# Designing a minibinder against a TetR-type regulator from Thomasclavelia

The target was a Thomasclavelia protein containing a Firmicutes-type C-terminal domain of the TetR transcriptional regulators.

Target sequence: MICQMANVSRKTFYALYHDKYEVIERIVVDNVISDLKGMLELLGKVELNQPIILEKMYQHFYDEKEFYVKAINIEGNNSLEHCLLYCFEEINLEILKDVEISLVEKEYAAYFFAASQVMLIKKWLINDLELTPREMVLSSHKWAVKAMVNNYF

Starting binder sequence: PLSGNREPWSPREIAIVDAIIDKVNAVSPGLSEAELEERIAGQVALILLDDDGSDSWKERVARI

Backbone model:
Amino acid sequence: MICQMANVSRKTFYALYHDKYEVIERIVVDNVISDLKGMLELLGKVELNQPIILEKMYQHFYDEKEFYVKAINIEGNNSLEHCLLYCFEEINLEILKDVEISLVEKEYAAYFFAASQVMLIKKWLINDLELTPREMVLSSHKWAVKAMVNNYF
Amino acid sequence: PLSGNREPWSPREIAIVDAIIDKVNAVSPGLSEAELEERIAGQVALILLDDDGSDSWKERVARI
């Protein structure tokens, strides 16, 4: 009897990831971005002001702080900061897709709210998570999420 | 990819990653290919970010 067991070849791994930064990107997408997108799809745009949307994200950063504190300190174009910025901007563009404003305004607004959120996360990680995840959820919601909702919804 | 500017895997990183791949494949016989790939990626990120240039990564890989 021949038992076939799954494995991942080195060829397969290196075809998926061209450097360690792509691995970090995959982890962020799988643990943060996919969950955010799923919650927004489930809750819809009417529920955009619910703090729960970000709560899982901040709790995850806190639970995995040794990883994220190290990852945020890596500088360069492949940084965690740039990965988060790209992903949040994409989410914000999706949120704004049916809002009746120009494409240029959508692009700048999506970028602004993404950048603001990323810089809050970065400041928090650099300062050794001095606020709790709940405090970060409430503050981020007050400063960034509610501003987007109030201006466009 | 989110960035177009990449640093290729270094020889040291390759040695560590190859060891992680071998170990995860060996100790996780019930997982699908997708589940194995996810676990390998997680261990790669954790171990490479903690790498201090010493041989300490070998003990971390052994504990997988």

All structures and effects on binding described here were predicted by computer, and none was measured.

## The first two helices and the N-terminal loop

I14R yielded a binder predicted to grip the target about as firmly as the starting design. In the binder's first helix, Ile14 had only grazed the target's Tyr14, whereas arginine lay against it and formed a hydrogen bond involving the backbone. The closer contact brought no clear benefit, and the edit was not kept.

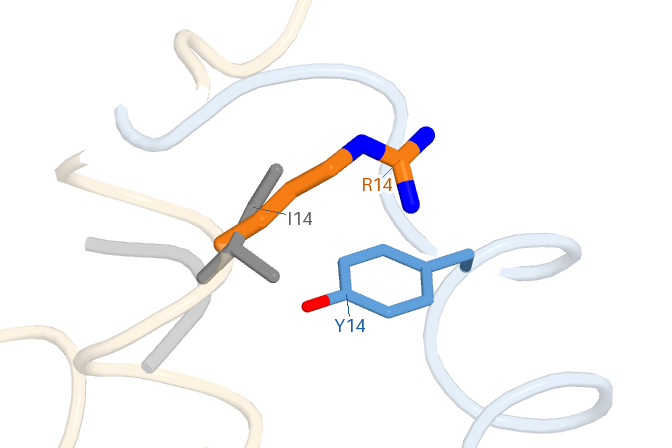
The I14R edit beside the target's Tyr14, with the old side chain in gray, the new one in orange and the target in blue. Dashes in these pictures mark polar contacts in a single prediction; the discussion ignores those that don't recur across predictions.

In the E33F mutant, the predicted interaction was essentially preserved. Glu33, in the binder's second helix, had skimmed the target's Ala6, Asn7, Val8 and Thr12. Phenylalanine settled against Val8 and Thr12, but this patch seemed to offer little reward for added hydrophobic surface, and glutamate stayed.

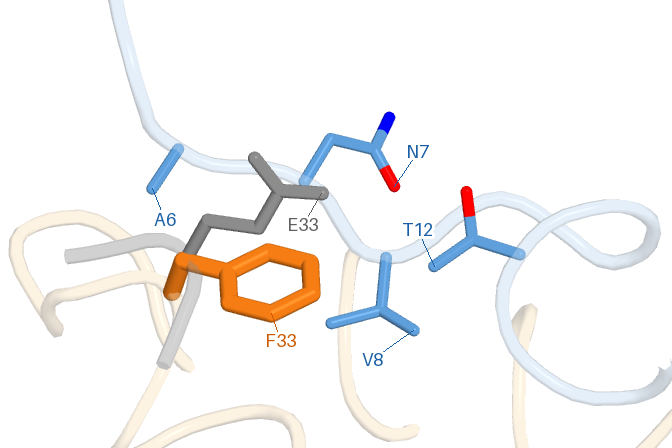
The E33F edit with the target's Ala6, Asn7, Val8 and Thr12.

The consequence of N5I was little change in predicted binding. Asn5, in the binder's N-terminal loop, had made a hydrogen bond involving the backbone with the target's Asn78, which isoleucine scarcely reached. That bond appeared dispensable, although the edit was not adopted.

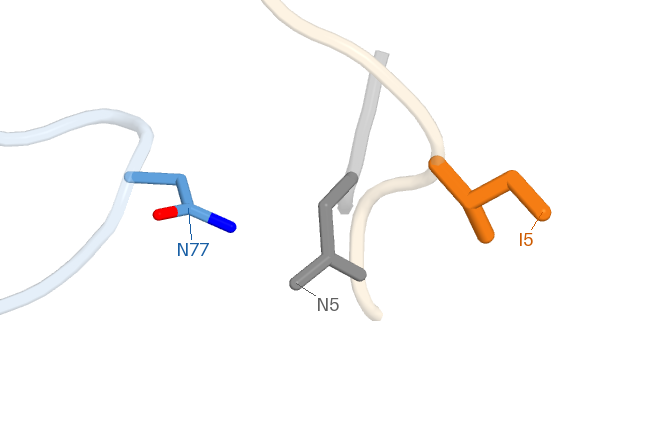
The N5I edit near the target's Asn77.

The next change was D22A, and the predicted outcome was much the same as before. Asp22, in the binder's first helix, had formed a salt bridge with the target's Arg10, while alanine made no lasting contact. The binder's Asp18 also paired with Arg10, which may explain why the loss was tolerated. The starting design remained the best so far.

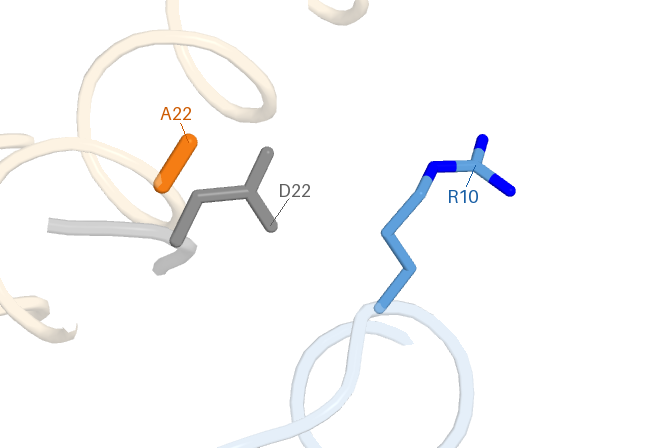
The D22A edit with the target's Arg10.

Together, R6K, D18Q and D22Y yielded a binder predicted to hold the target far less firmly. In the loop, lysine replaced the packing of Arg6 on the target's Asp19 and Glu22 with a salt bridge to Glu22. The binder's Gln18 still touched the target's Arg10 but lacked the aspartate's salt bridge and its hydrogen bond to the target's Tyr14, and the binder's Tyr22 found no stable partner. Removing both acids from around Arg10 was a plausible cause, though no single edit could be blamed. The mutant was discarded.

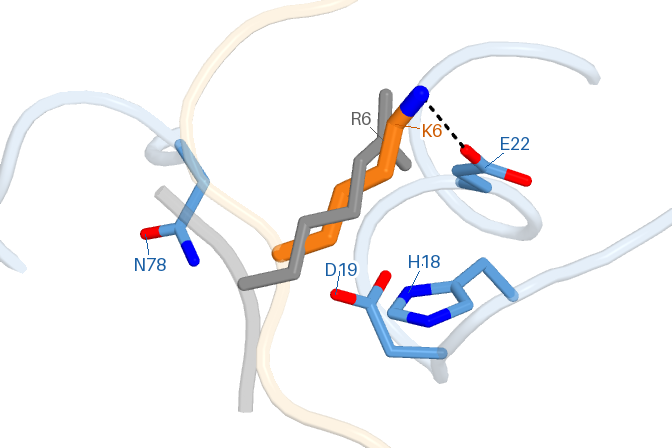
The R6K edit with the target's His18, Asp19, Glu22 and Asn78.

In the mutant combining R6H, V17Q and L48M, the modelled interaction was greatly weakened. The binder's His6 lay against the target's His18 and Asp19, away from Glu22. Val17, in the first helix, had covered the target's Phe13 and Tyr14, but glutamine engaged only Tyr14, adding a hydrogen bond. In the second helix, methionine lost the contact of Leu48 with the target's Lys20. The binder's Trp9 also left Phe13, and its Glu13 no longer paired with Lys20. This suggested a general loosening around those two target residues, and none of the edits was kept.

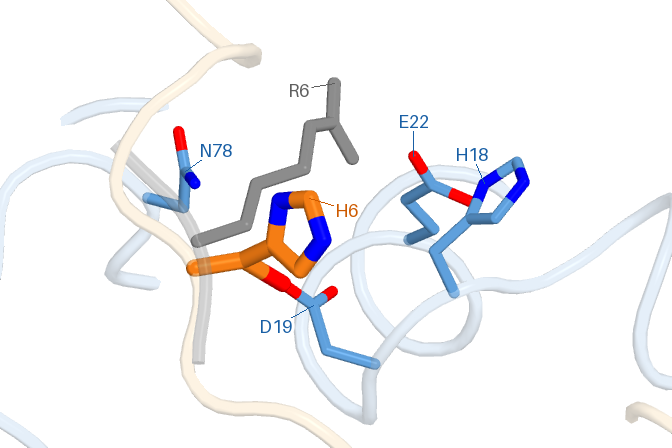
The R6H edit with the target's His18, Asp19, Glu22 and Asn78.

## The surfaces around the target's Phe67, Val8 and Tyr14

The consequence of G42L was stronger predicted binding. Gly42, in the binder's second helix, had only brushed the target's Ile27, whereas leucine reached the ring of the target's Phe67. Leucine probably helped by covering hydrophobic surface, and it also generally suits a helix better than glycine. This mutant became the best design so far.

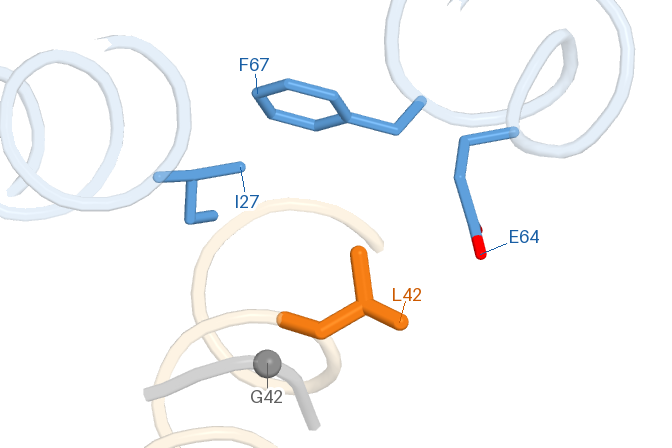
The G42L edit with the target's Ile27, Glu64 and Phe67.

The edit E33K was then made, with no appreciable change in predicted binding. Like the glutamate, lysine made only glancing contact with the target's Ala6, Asn7, Val8 and Thr12. Since both charges and an aromatic ring had been tolerated, binder position 33 appeared peripheral. The edit was left out.

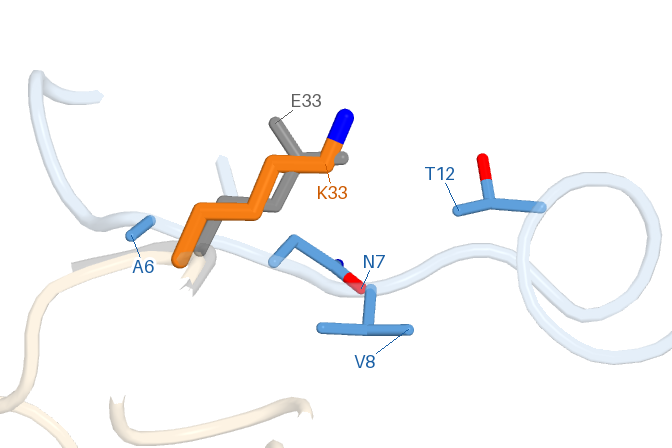
The E33K edit with the target's Ala6, Asn7, Val8 and Thr12.

I14R, now added to the Leu42 design, yielded a binder expected to grip about as firmly as that design. Arginine again turned a slight touch on the target's Tyr14 into packing and a hydrogen bond involving the backbone. As before, this was not enough for it to be retained.

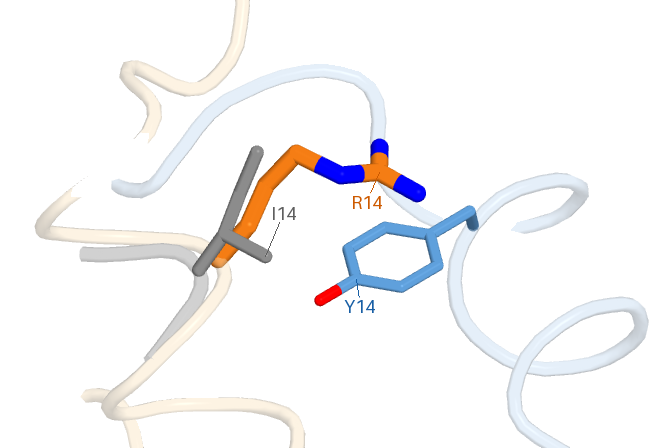
The I14R edit with the target's Tyr14.

In the mutant carrying R6Y, W9I and V17F, the predicted interaction was severely weakened. In the best design so far, Arg6 had formed salt bridges with the target's Asp19, Glu22 and Glu25. The binder's Trp9 had nestled among the target's Phe13, Tyr14, Tyr17, His18, Asp19, Lys20 and Val23, with the binder's Val17 alongside on Phe13 and Tyr14. The mutant could not be placed on the target reliably, so its new contacts were unknown and the damage could not be traced to one edit. It was set aside.

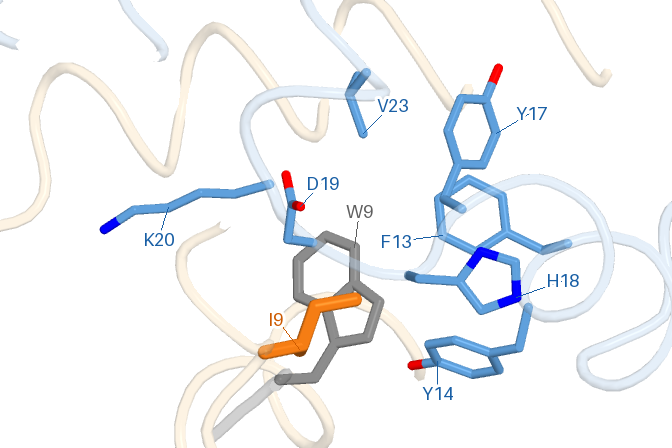
The W9I edit with the target's Phe13, Tyr14, Tyr17, His18, Asp19, Lys20 and Val23.

The joint consequence of I14R, E38Q and L46I was stronger predicted binding. The binder's Arg14 engaged the target's Tyr14 as it had before. In the second helix, Glu38 had lacked a steady partner, whereas glutamine formed a hydrogen bond with the target's Asn31. Isoleucine kept the contacts of Leu46 with the target's Glu66 and Phe67 and added Lys70, while the binder's Ala41 and Leu42 came to rest on the target's Ile27. Because I14R alone had been neutral, the gain probably depended on the second-helix edits, though their shares were unresolved. All three were carried forward in the best design so far.

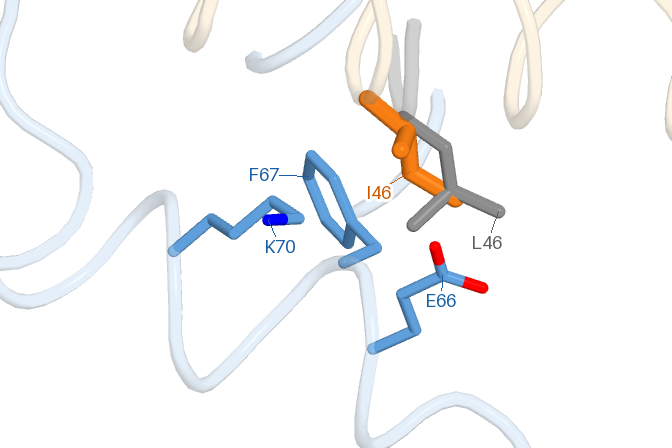
The L46I edit with the target's Glu66, Phe67 and Lys70.

## The second helix and the pocket beside the target's Phe13

The next change was A45Y, and the outcome was a decline in predicted binding. Ala45, in the binder's second helix, had touched only the target's Phe67. Tyrosine also reached the target's Val23, Ile24, Ala71 and Ile74 and formed a hydrogen bond to the backbone of Asn78. However, the binder's Trp9, Leu42 and Ile46 lost contact with the target's Tyr17, Glu64 and Glu66, respectively. Accommodating tyrosine may have cost more than its contacts repaid, and alanine was kept.

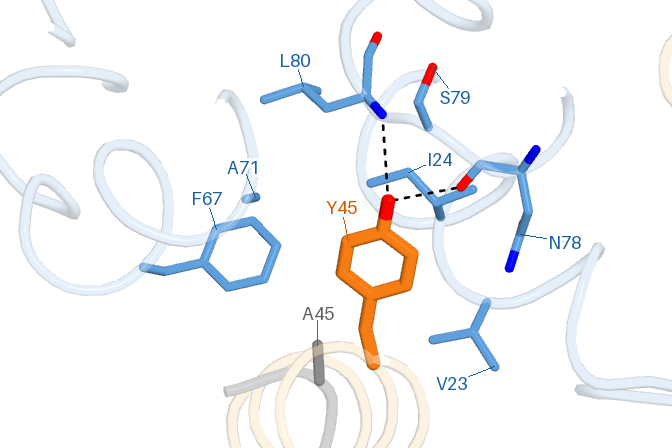
The A45Y edit with the target's Val23, Ile24, Phe67, Ala71, Asn78, Ser79 and Leu80.

I40R yielded a binder predicted to hold about as firmly as the best design so far. Ile40, in the second helix, had rested on the target's Val8 and Phe13, whereas arginine merely grazed Ser9. The binder's Asn25 shifted its hydrogen bond from the target's Val8 to Ser9, and the binder's Glu37 gained one with the target's Tyr17. These rearrangements may have offset the lost packing, but the edit was not adopted.

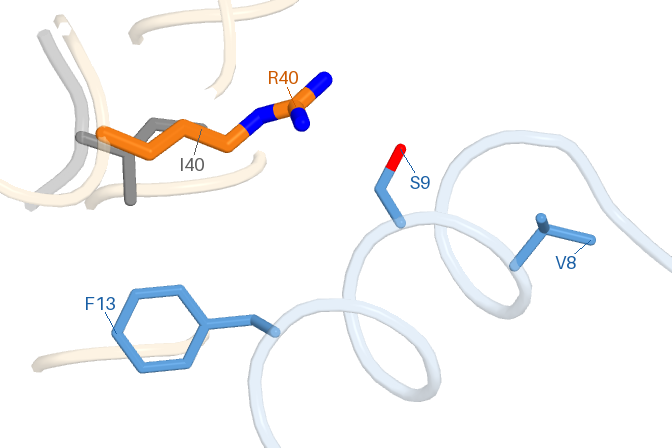
The I40R edit with the target's Val8, Ser9 and Phe13.

In the W9L mutant, the predicted interaction was sharply weakened. Leucine in the binder's loop still touched the target's Tyr14, His18, Asp19 and Lys20, with a backbone-to-backbone hydrogen bond to His18. It no longer reached Phe13, Tyr17 or Val23, and the bond to the Tyr17 backbone was gone. This single edit suggested that the pocket needed the breadth of the indole ring, and perhaps its hydrogen-bond donor, beyond hydrophobicity alone. Tryptophan was retained.

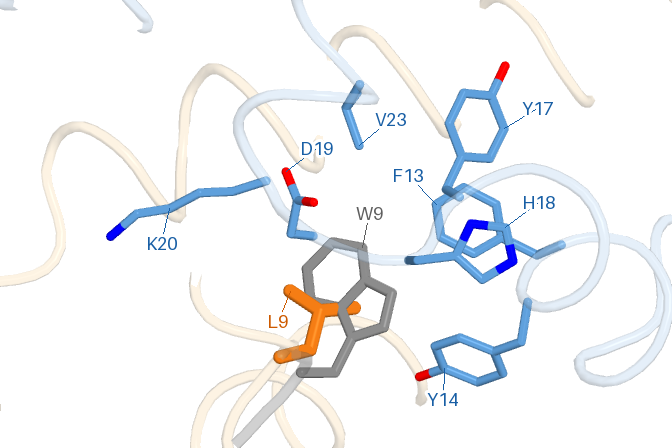
The W9L edit with the target's Phe13, Tyr14, Tyr17, His18, Asp19, Lys20 and Val23.

The consequence of R6H, A45M and D50E together was largely preserved binding in the prediction. The binder's His6 hardly met the target's Asp19 and lost the arginine's salt bridges to Asp19 and Glu25. Methionine extended the contacts of Ala45 from the target's Phe67 to Lys20, Val23 and Ile24. Glutamate kept the salt bridge of Asp50 with the target's Lys70, but came close to the like-charged Glu66. Gains and losses may have cancelled, and the result suggested that R6H alone had not caused the earlier large decline. None of these edits was carried forward.

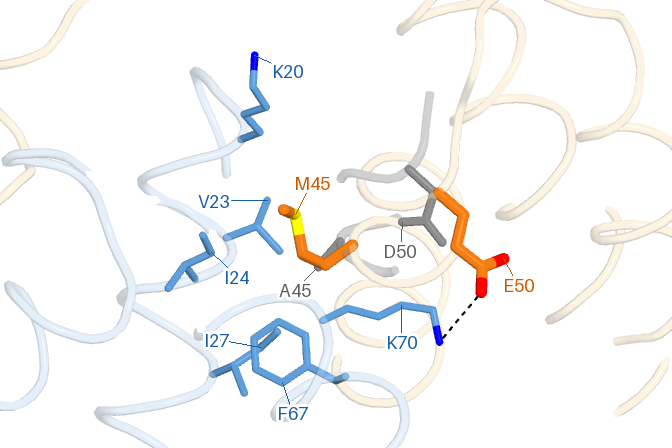
The A45M and D50E edits with the target's Lys20, Val23, Ile24, Ile27, Phe67 and Lys70.

## Charged and hydrophobic positions along both helices

Three changes were made next, R14K, E37Q and D50N, and predicted binding declined. The binder's Lys14 reproduced the arginine's contacts with the target's Tyr14. In the second helix, glutamine kept the contact of Glu37 with the target's Val8 but lost Leu16. Asparagine gave up the salt bridge of Asp50 with the target's Lys70 and scarcely touched it. Losing that charge pair was a reasonable explanation, although it was not tested alone, and the mutant was dropped.

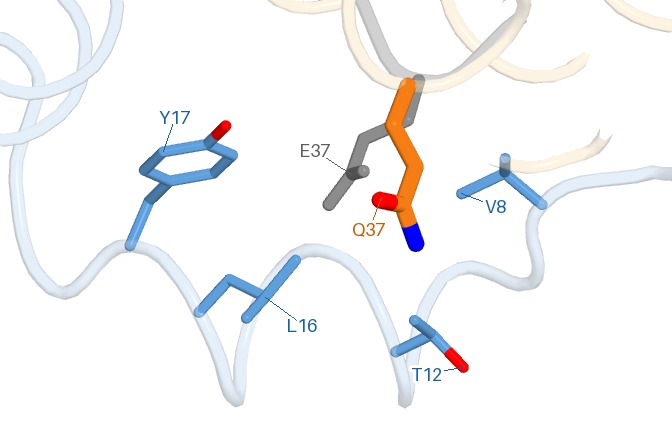
The E37Q edit with the target's Val8, Thr12, Leu16 and Tyr17.

I20V yielded a binder with about the same predicted grip as the best design so far. Neither side chain at this first-helix position made lasting contact with the target, so removing a methylene group had little to disturb at the interface. Isoleucine stayed.

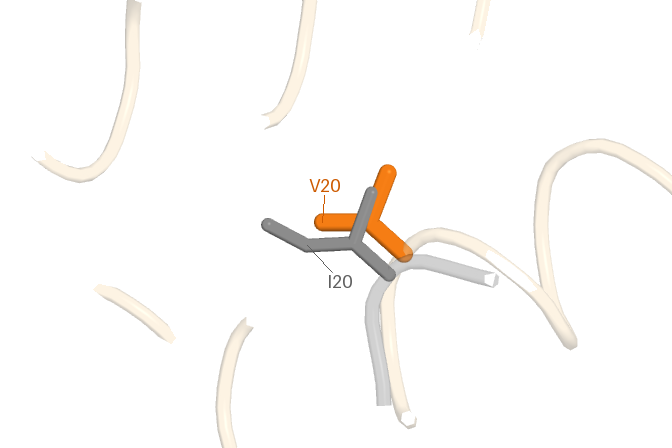
The I20V edit, with no target residue close enough to be drawn.

In the A45F mutant, the modelled interaction was roughly preserved. Where alanine had met only the target's Phe67, phenylalanine also lay against Val23, Ile24, Lys70, Ala71 and Ile74. New salt bridges joined the binder's Glu37 to the target's Arg26 and the binder's Arg39 to the target's Glu64, while the binder's Arg6 lost its bridge to Asp19. Since this ring was tolerated, the trouble with tyrosine probably lay in fitting its hydroxyl into a largely nonpolar pocket. Filling the pocket still gave no net gain, and alanine remained.

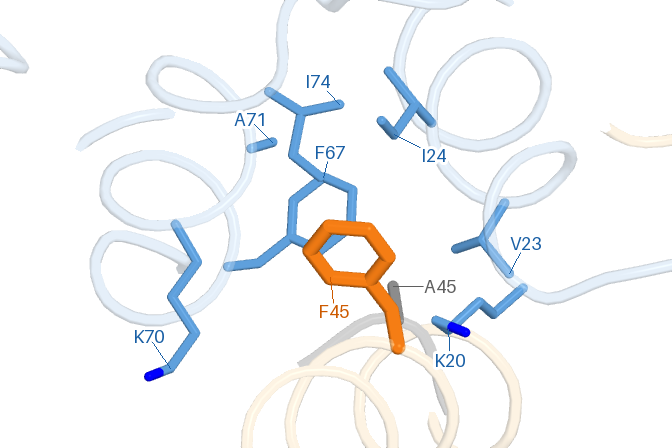
The A45F edit with the target's Lys20, Val23, Ile24, Phe67, Lys70, Ala71 and Ile74.

The consequence of R14I, D18E and L36A was weaker predicted binding. The binder's Ile14 returned to a faint contact with the target's Tyr14. Glutamate kept the hydrogen bond of Asp18 to that tyrosine and still touched the target's Arg10, but formed no salt bridge despite its charge. In the second helix, alanine lost the packing of Leu36 on the target's Ala6 and Asn7. Any of these losses could have contributed, and the edits were not kept.

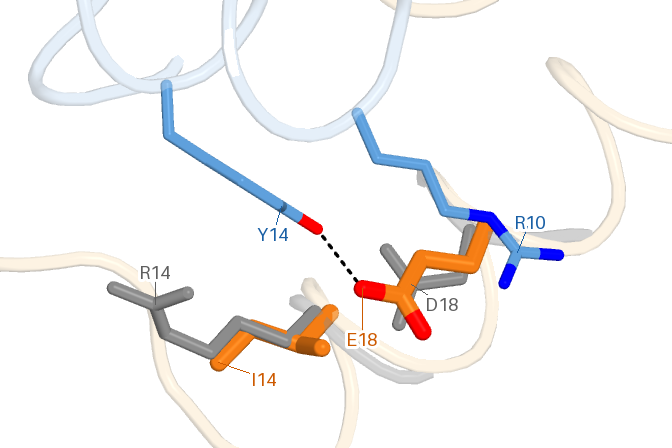
The D18E and R14I edits with the target's Arg10 and Tyr14.

## The complete interface

The best design overall carried I14R, E38Q, G42L and L46I. It was predicted to bind more strongly than the starting design, with a confidently modelled interface.

Final binder sequence: PLSGNREPWSPRERAIVDAIIDKVNAVSPGLSEAELEQRIALQVAIILLDDDGSDSWKERVARI

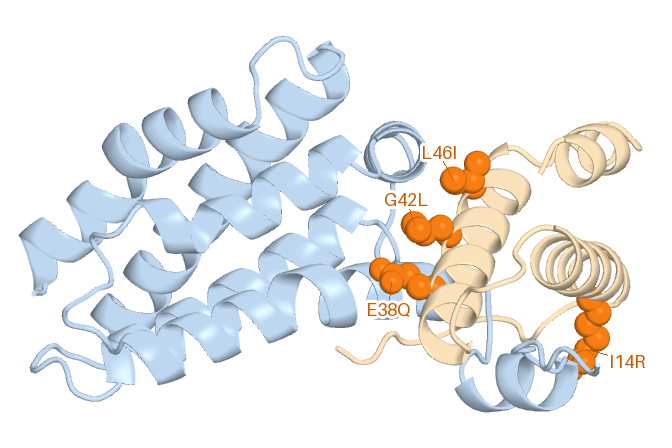
The final complex, with the target in pale blue, the binder in pale orange and the side chains that differ from the start as orange spheres.

The predictions most clearly favored tryptophan at binder position 9, filling the pocket around the target's Phe13, Tyr17 and Val23, and leucine over glycine at position 42, covering the target's Ile27 and Phe67. Gln38 beside the target's Asn31 and Ile46 against Phe67 and Lys70 were favored as part of a group with Arg14.

With less certainty, because the evidence came from combined edits, the predictions favored aspartate at binder position 18 facing the target's Arg10, and an acid at position 50 facing Lys70. They were also consistent with keeping the binder's nonpolar Val17, Leu36 and Leu48 against the target's Phe13, Ala6 and Lys20, respectively. Alanine sufficed at position 45, and positions 5, 14, 20, 22, 33 and 40 tolerated the single edits tried.

The changes they disfavored were shrinking the binder's Trp9, placing tyrosine at position 45, and combinations that left the target's Arg10 or Lys70 without a salt-bridge partner. Additional contacts did not by themselves ensure stronger predicted binding.